# Designing a nanobody against a putative PBSX repressor

The target was a putative PBSX repressor from an unclassified Candidatus Accumulibacter.

Target sequence: MSDLDRVEIGGRIRQVRGDMTQKDFADRLGIGRTSVVRYEAGERSPDAEFIARAHAVLGIDPIWLLTGAGVGAPALTPEEYALLDNFRHSPPAAQKALKTTSDLLAQRDHPNGEAECA

Starting nanobody, numbered sequentially along its chain: EVQLVESGGGLVQPGGSLRLSCVGSGRGFSSYVVGWYRQAPGQEPEFLARIYDTGFTYYADSVKGRFTISRDLAKSTVYLQMDYLKPEDTAVYYCNAINFPYNLSAWGQGTQVTVSS

Predicted starting complex, target first:
Amino acid sequence: MSDLDRVEIGGRIRQVRGDMTQKDFADRLGIGRTSVVRYEAGERSPDAEFIARAHAVLGIDPIWLLTGAGVGAPALTPEEYALLDNFRHSPPAAQKALKTTSDLLAQRDHPNGEAECA
Amino acid sequence: EVQLVESGGGLVQPGGSLRLSCVGSGRGFSSYVVGWYRQAPGQEPEFLARIYDTGFTYYADSVKGRFTISRDLAKSTVYLQMDYLKPEDTAVYYCNAINFPYNLSAWGQGTQVTVSS
């Protein structure tokens, strides 16, 4: 990973932290303050544990955090974004029904050998 | 992009309570990180509280224990419950919403809170 890539990732971590202090941010994610300081400065790449905790605790998308995908470039179309938003606003039973329907219609998510059979 | 409308401000006596509402309209509001800020005349905006789309909350030290941020996803609304209000809480209160992956943000127009006897 290049120094530029680390600096860009660090900048996104700083954006996510927002108004929290580095100490409070580290405490809430269960990591060392020194690690947060180094991640934000681009001196060290965040490890998988940090990325998983940022997602679990704060809801931060790991792909965006690592790559910037979705920053000024469409990771999702407006229609795709609306579908995800509708899904998140649905009760659990409706969410399951939506997942089942999408699996049936798409056929690419059919589990048998990556859709090689039928 | 979302649009935000604050409401619930008004005149209240010291020690009183108010609940502010920030209603988000537009697609994707549920995935925005929402915060409350206030600004008194001639001052820089002051951060108060933030709620992430997971429900994680964070408060400025100045309001911990008196203010509570919460979210009702079904109503597309974020609330700020303000208890034990003091004259120094007098300000225009703004909500702000950020969607990090799409680099989108929005501010509301503000709602006036006045704490005076």

Every structure and outcome here was computed, and none was measured in an assay.

## Trial 1

We began with Arg50Tyr+Tyr58Thr, both in the binder's CDR2. Arg50 had formed a salt bridge with target Asp19, while Tyr58 had rested against target Met20 and Asp24, hydrogen-bonding to the latter. Binding dropped sharply, per the model. The nanobody adopted a different pose, with Tyr50 against target Pro74 and Thr58 grazing target Val71. Losing both aspartate partners probably unmoored it.

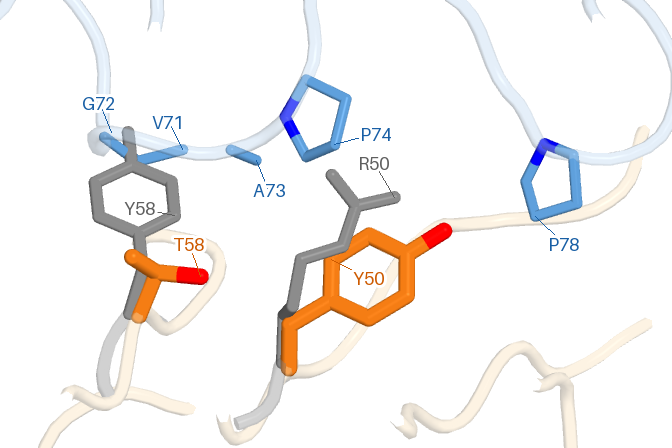
Arg50Tyr+Tyr58Thr near target Val71 and Pro74, with the old binder overlaid on the new pose, old side chains gray, new ones orange and target residues blue. Dashes in these pictures mark polar contacts in a single prediction; only those that persist from model to model count as bonds in the text.

## Trial 2

Next came Tyr52Ile+Tyr58Val. Tyr52 had hydrogen-bonded to the target's Val16 backbone and touched its Met20 and Leu58, while Tyr58 had held target Met20 and Asp24. What these changes produced was much weaker predicted binding. The binder could not be placed reliably, perhaps because branched aliphatic side chains supply neither broad rings nor hydroxyls.

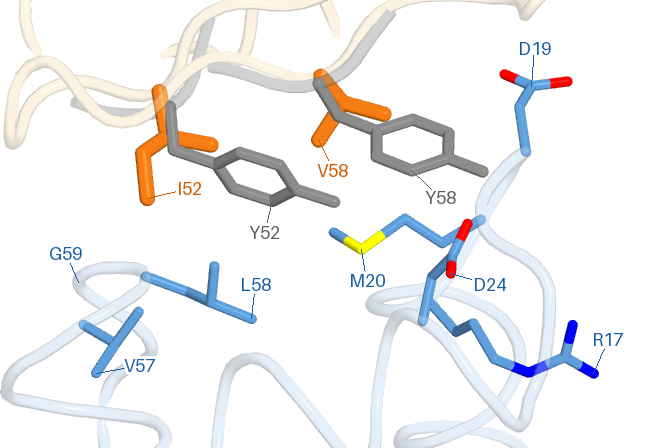
Tyr52Ile+Tyr58Val, overlaid on the parent pose near target Met20, Asp24 and Leu58.

## Trial 3

Gly26Ala+Ser31Gly took us to CDR1, where neither residue had kept steady contact with the target. The binder bearing this pair was predicted to stick better than the parent sequence, and it became the new parent. Ala26 only brushed target Asn86 and Gly31 made no lasting contact, but binder Ser30 gained a hydrogen bond to target His89. The benefit may have come through loop shape, though neither change was tested alone.

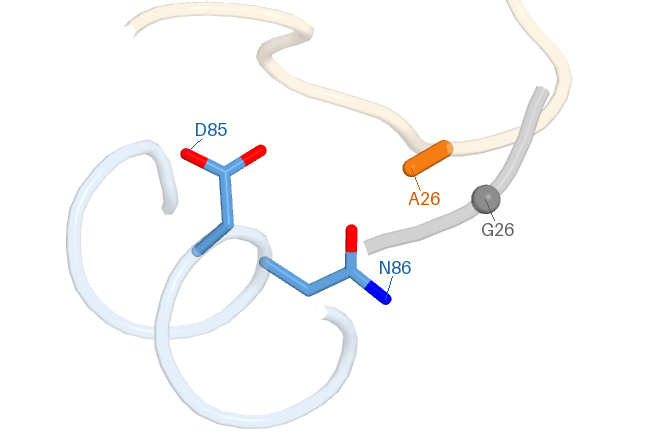
Gly26Ala near target Asp85 and Asn86, with the old binder overlaid on the new pose.

## Trial 4

Thr54Asn+Phe56Tyr altered two residues that had lain against target Val57 and Leu58. Thr54 had also hydrogen-bonded to that valine's backbone, and Phe56 had reached target Met20 and Arg28. In silico, affinity declined relative to the parent sequence. Asn54 kept the backbone bond, but neither new side chain nestled against target Val57, and the bond to target His89 vanished. Those losses may have outweighed a new bond from binder Tyr58 to the target's Thr21 backbone.

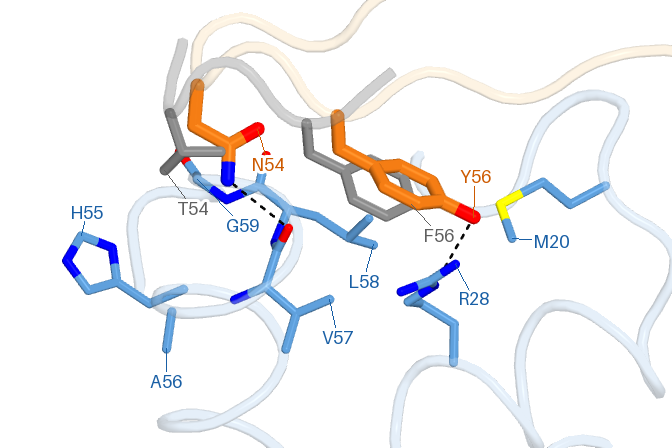
Thr54Asn+Phe56Tyr beside target Met20, Arg28, Val57 and Leu58.

## Trial 5

We then tried Gly28Ser+Arg50Tyr. In the current parent, Gly28 had skimmed target Asp85 and His89, and Arg50 only lightly met the target's Gln15 to Asp19 stretch. Modelled binding fell steeply, and no dependable pose emerged. Such faint contacts hardly explained it, although this second loss with Arg50Tyr suggested that a positive charge near target Asp19 mattered.

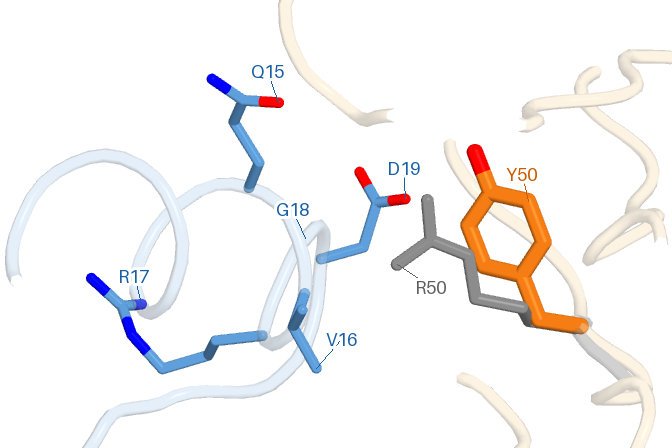
Arg50Tyr, overlaid on the parent pose beside target Gln15 through Asp19.

## Trial 6

Tyr58Arg+Tyr102Ala involved two loops. Tyr58 had engaged target Met20 and Asp24, and Tyr102, in CDR3, had leaned on target Leu76 and Tyr81. The result was far weaker predicted binding, with no trustworthy placement. You might expect arginine to suit an aspartate, but any attraction apparently could not make up for two missing rings.

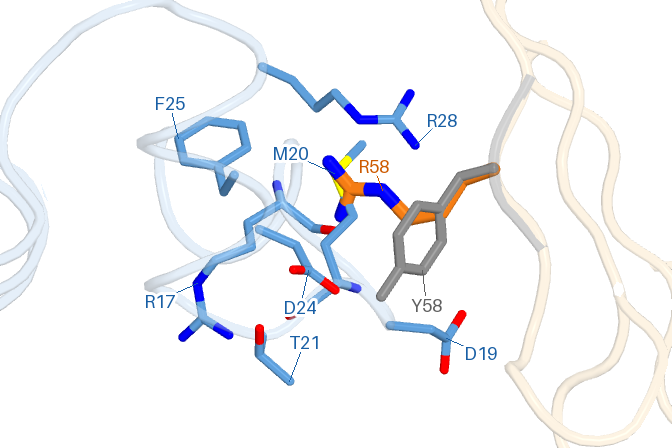
Tyr58Arg, overlaid on the parent pose near target Met20, Asp24 and Arg28.

## Trial 7

In Thr54Ser+Tyr58Arg, the threonine had contacted target Val57 and Leu58, and the tyrosine target Met20 and Asp24. This binder was expected to stick far worse than the parent sequence. Its pose was unresolved. Since serine retains a hydroxyl, the more drastic change at position 58 seemed the likelier cause.

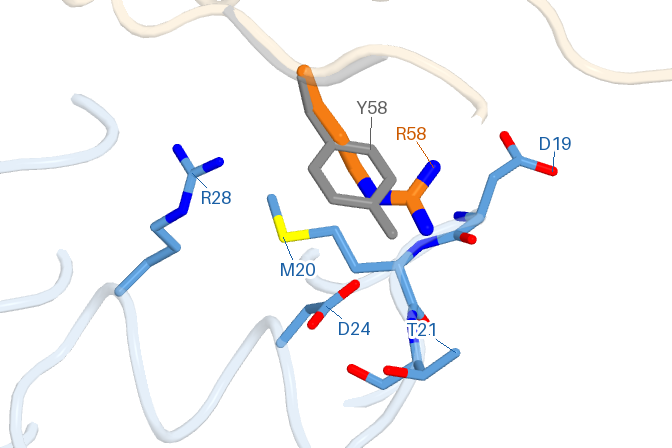
Tyr58Arg, superimposed on the parent pose by target Asp19, Met20 and Asp24.

## Trial 8

That brought us to Tyr32Trp+Phe56Tyr. Tyr32 had lacked a steady partner, whereas Phe56 had touched target Met20, Arg28, Val57 and Leu58. In silico, affinity improved over the parent sequence, and both changes were carried forward. Trp32 lay against target Tyr81 and hydrogen-bonded to it. Tyr56 kept the old contacts except target Val57, and binder Ser30 lost its bond to target His89. The larger indole plausibly reached where tyrosine could not, but the credit belonged to the pair.

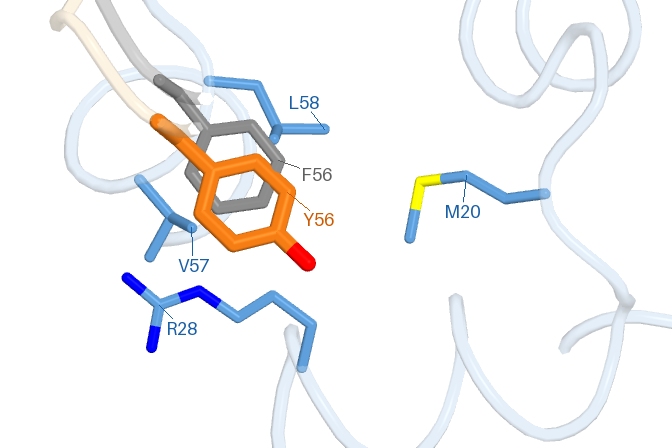
Phe56Tyr among target Met20, Arg28, Val57 and Leu58.

## Trial 9

Next was Tyr58Trp+Tyr102Gly. Tyr58 had hydrogen-bonded to target Asp24, and Tyr102 had covered target Val71, Leu76 and Tyr81. Binding dropped heavily, according to the model. Trp58 still met target Met20 and Asp24 but without the hydrogen bond, and Gly102 held nothing steadily. A new bond from binder Tyr56 to target Arg28 was apparently too little compensation.

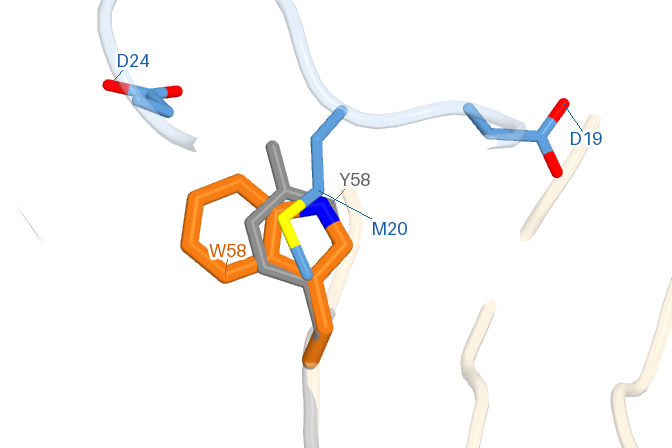
Tyr58Trp near target Asp19, Met20 and Asp24, with the old binder overlaid on the new pose.

## Trial 10

Then came Trp32Tyr+Phe100Tyr. Trp32 had held target Tyr81, while Phe100, in CDR3, had sat among target Gln15, Val16, Ile60 and Trp64, its backbone hydrogen-bonded to the last. What this pair produced was weaker predicted binding. Tyr32 scarcely reached target Tyr81. Tyr100 bonded to the target's Gln15 backbone but gave up its Val16 and Ile60, suggesting that a hydroxyl fitted this greasy patch poorly.

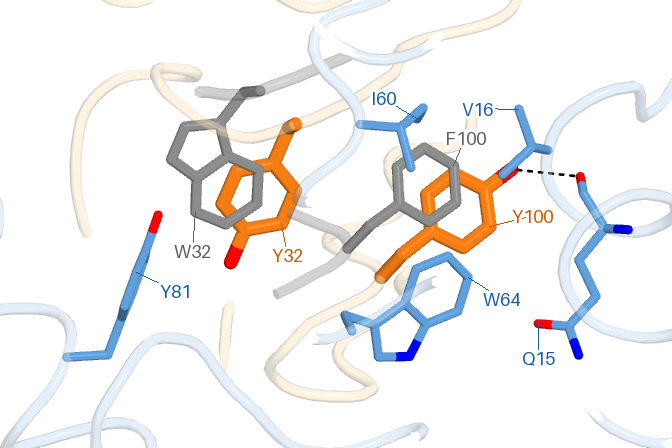
Trp32Tyr+Phe100Tyr with target Gln15, Val16, Ile60, Trp64 and Tyr81.

## Trial 11

Phe100Tyr+Pro101Ser changed neighbours. Phe100 had occupied that same patch, and Pro101 had only grazed target Asp61, Trp64 and Gly70. The resulting binder was predicted to stick worse than the parent sequence. Yet it gained hydrogen bonds: Tyr100 to the target's Gln15 backbone, Ser101 to target Val71 through both backbones, and Asn103 to target Trp64. Losing contact with target Val16 again, or losing proline's rigidity, may have cost more.

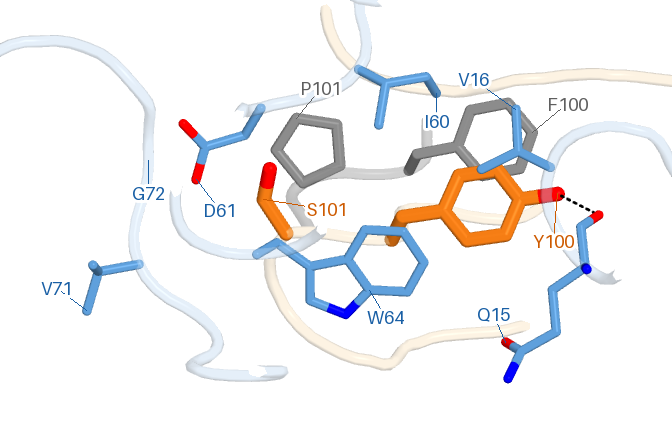
Phe100Tyr+Pro101Ser near target Gln15, Val16, Trp64 and Val71.

## Trial 12

Before Arg27Lys+Phe100Gly, the arginine had rested on target His89, and the phenylalanine had filled the patch by target Trp64. Computed affinity fell far below that of the parent sequence. Lys27 kept the histidine contact and added a bond from its backbone to target Asp85, but Gly100 made only glancing contacts. The missing ring was the probable cause.

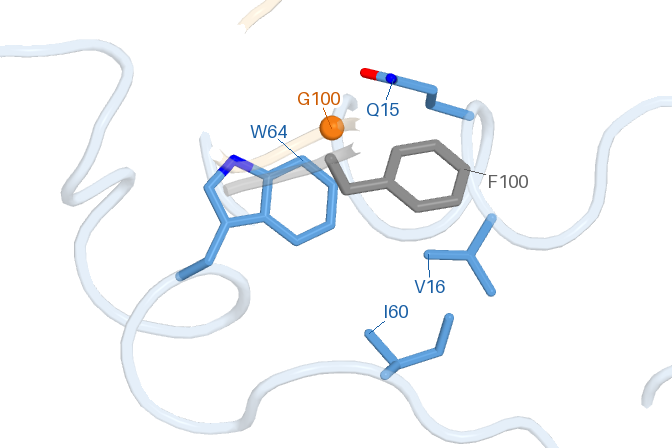
Phe100Gly facing target Gln15, Val16, Ile60 and Trp64.

## Trial 13

We next tried Ser30Ile+Phe100Lys. Ser30 had just brushed target Tyr81, while Phe100 had its usual seat against target Val16, Ile60 and Trp64. Binding plunged, per the model. Ile30 touched little, and Lys100 bonded to the target's Gly59 backbone instead of filling the patch. Binder Tyr52 and Tyr102 also lost their hold on target Met20 and Tyr81, respectively, so a charge here may have disturbed the wider interface.

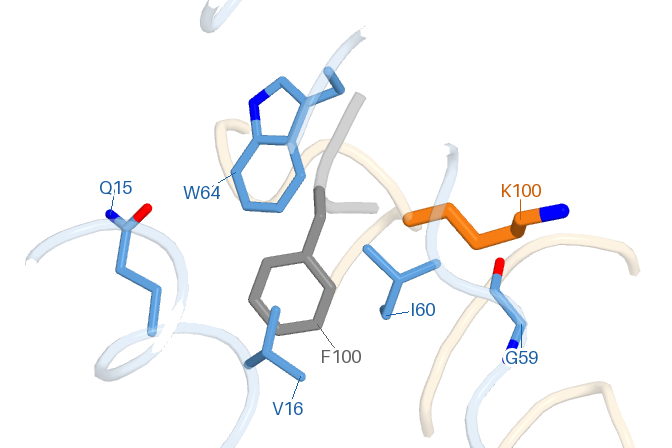
Phe100Lys near target Val16, Gly59, Ile60 and Trp64.

## Trial 14

Trp32Tyr+Asp53Val replaced the tryptophan on target Tyr81 and an aspartate that had skimmed target Leu58 and Gly59. What came out was essentially unaltered predicted binding, and the parent sequence stayed. Tyr32 had no steady contact, while Val53 settled against target Gly59. Either that gain offset the loss, or the tryptophan mattered less than its contacts implied.

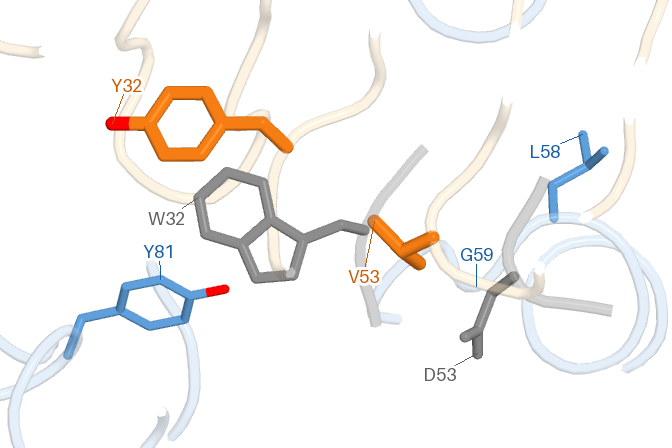
Trp32Tyr+Asp53Val with target Leu58, Gly59 and Tyr81.

## Trial 15

Tyr58His+Phe100Tyr exchanged rings for rings, one on target Met20 and Asp24, the other by target Val16 and Trp64. The binder bearing both was predicted to stick far worse than the parent sequence, and it could not be positioned with confidence. Earlier Phe100Tyr variants had suffered less, so the shorter histidine probably added to the damage.

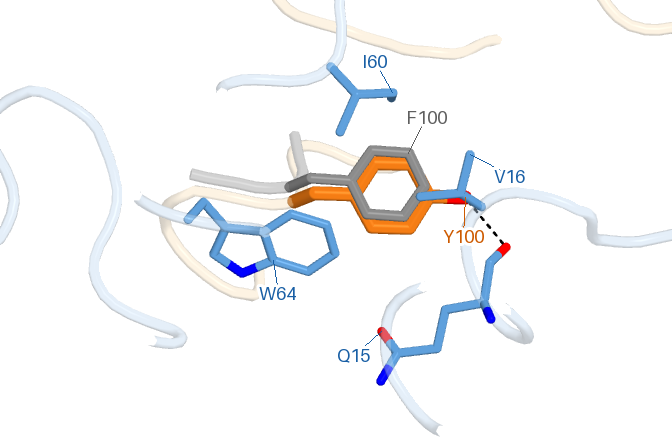
Phe100Tyr beside target Gln15, Val16, Ile60 and Trp64.

## Trial 16

Arg27Thr+Ser30Tyr returned us to CDR1, where Arg27 had leaned on target His89 and Ser30 had grazed target Tyr81. In silico, affinity was on par with the parent sequence, which was retained. Thr27 traded the histidine contact for a bond from its backbone to target Asp85, and Tyr30 still hardly met target Tyr81. This edge of the interface seemed tolerant.

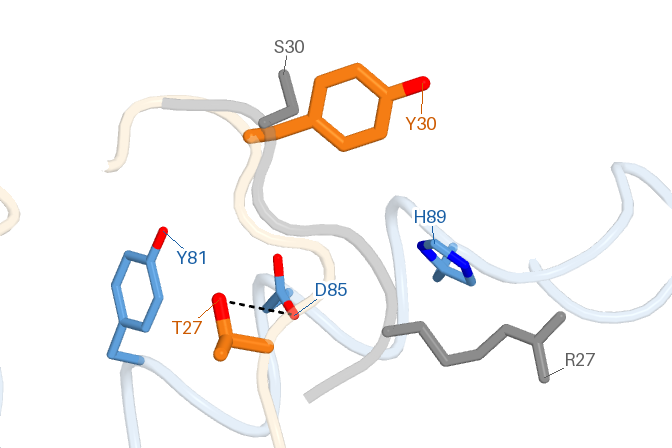
Arg27Thr+Ser30Tyr near target Tyr81, Asp85 and His89, with the old binder overlaid on the new pose.

## Trial 17

Phe100Asn+Tyr102Gly changed both CDR3 rings, which had covered the target's Trp64 patch and its Val71, Leu76 and Tyr81. Modelled binding dropped drastically. No reliable pose remained, presumably because neither a small amide nor glycine could replace that nonpolar surface.

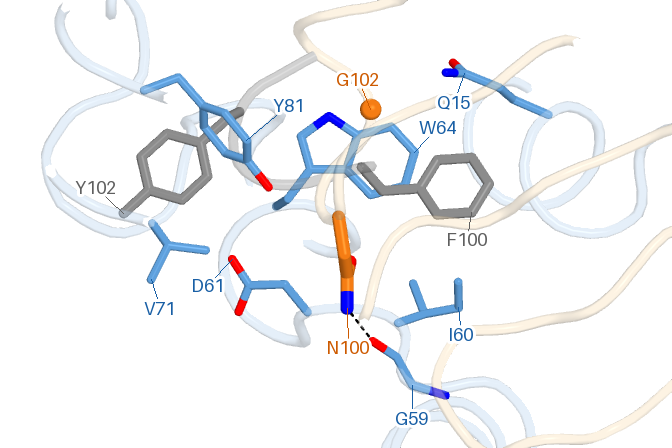
Phe100Asn+Tyr102Gly with target Ile60, Trp64, Val71 and Tyr81.

## Trial 18

In Tyr56Asp+Pro101Gly, the tyrosine had lain against target Met20, Arg28 and Leu58, and the proline had lightly touched the area around target Trp64. These changes yielded weaker predicted binding. Asp56 formed a salt bridge with target Arg28 and stayed on target Leu58 but lost target Met20, while Gly101 remained peripheral. The lost ring, or a floppier CDR3, may have outweighed the charge pair.

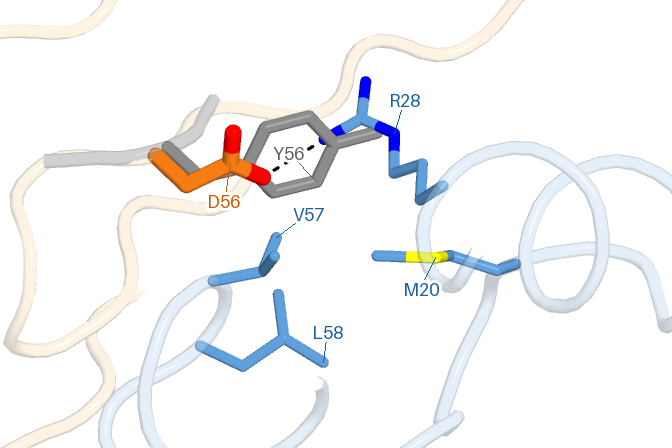
Tyr56Asp among target Met20, Arg28, Val57 and Leu58.

## What the predictions favored

The best design came from trial 8 and carried Gly26Ala+Ser31Gly+Tyr32Trp+Phe56Tyr. It was predicted to bind better than the start, with moderate confidence in its modelled interface.

Final sequence: EVQLVESGGGLVQPGGSLRLSCVGSARGFSGWVVGWYRQAPGQEPEFLARIYDTGYTYYADSVKGRFTISRDLAKSTVYLQMDYLKPEDTAVYYCNAINFPYNLSAWGQGTQVTVSS

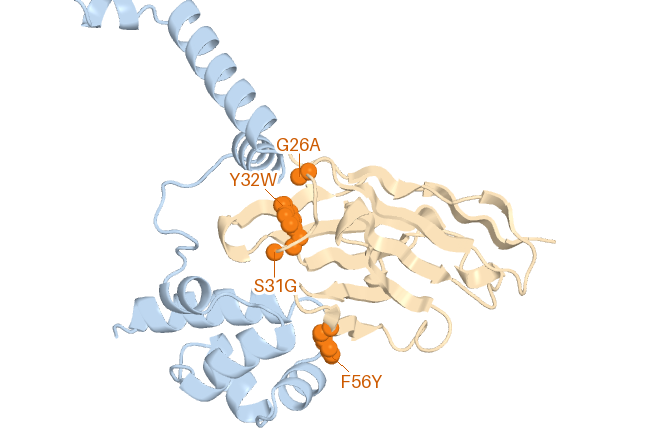
The whole final complex, with the target pale blue, the binder pale orange and side chains that differ from the start as orange spheres.

So what did this target want? Changes always came in pairs, so the lessons for single positions were inferences. In the binder's CDR2, the predictions favored aromatic rings around target Met20: Tyr52, a ring at 56, and especially Tyr58, bonded to target Asp24. They also favored keeping Arg50 near target Asp19 and Thr54 against target Val57. In CDR3, they favored Phe100 on target Val16, Ile60 and Trp64, and Tyr102 on target Leu76 and Tyr81.

CDR1 offered more freedom and featured in both improvements, with small residues at 26 and 31 and tryptophan at 32. The things to avoid were replacing binder Tyr58, putting tyrosine at 50, stripping the ring from 102, and making 100 small or polar. Extra hydrogen bonds, and even a salt bridge, did not rescue predicted binding when those central rings lost their fit.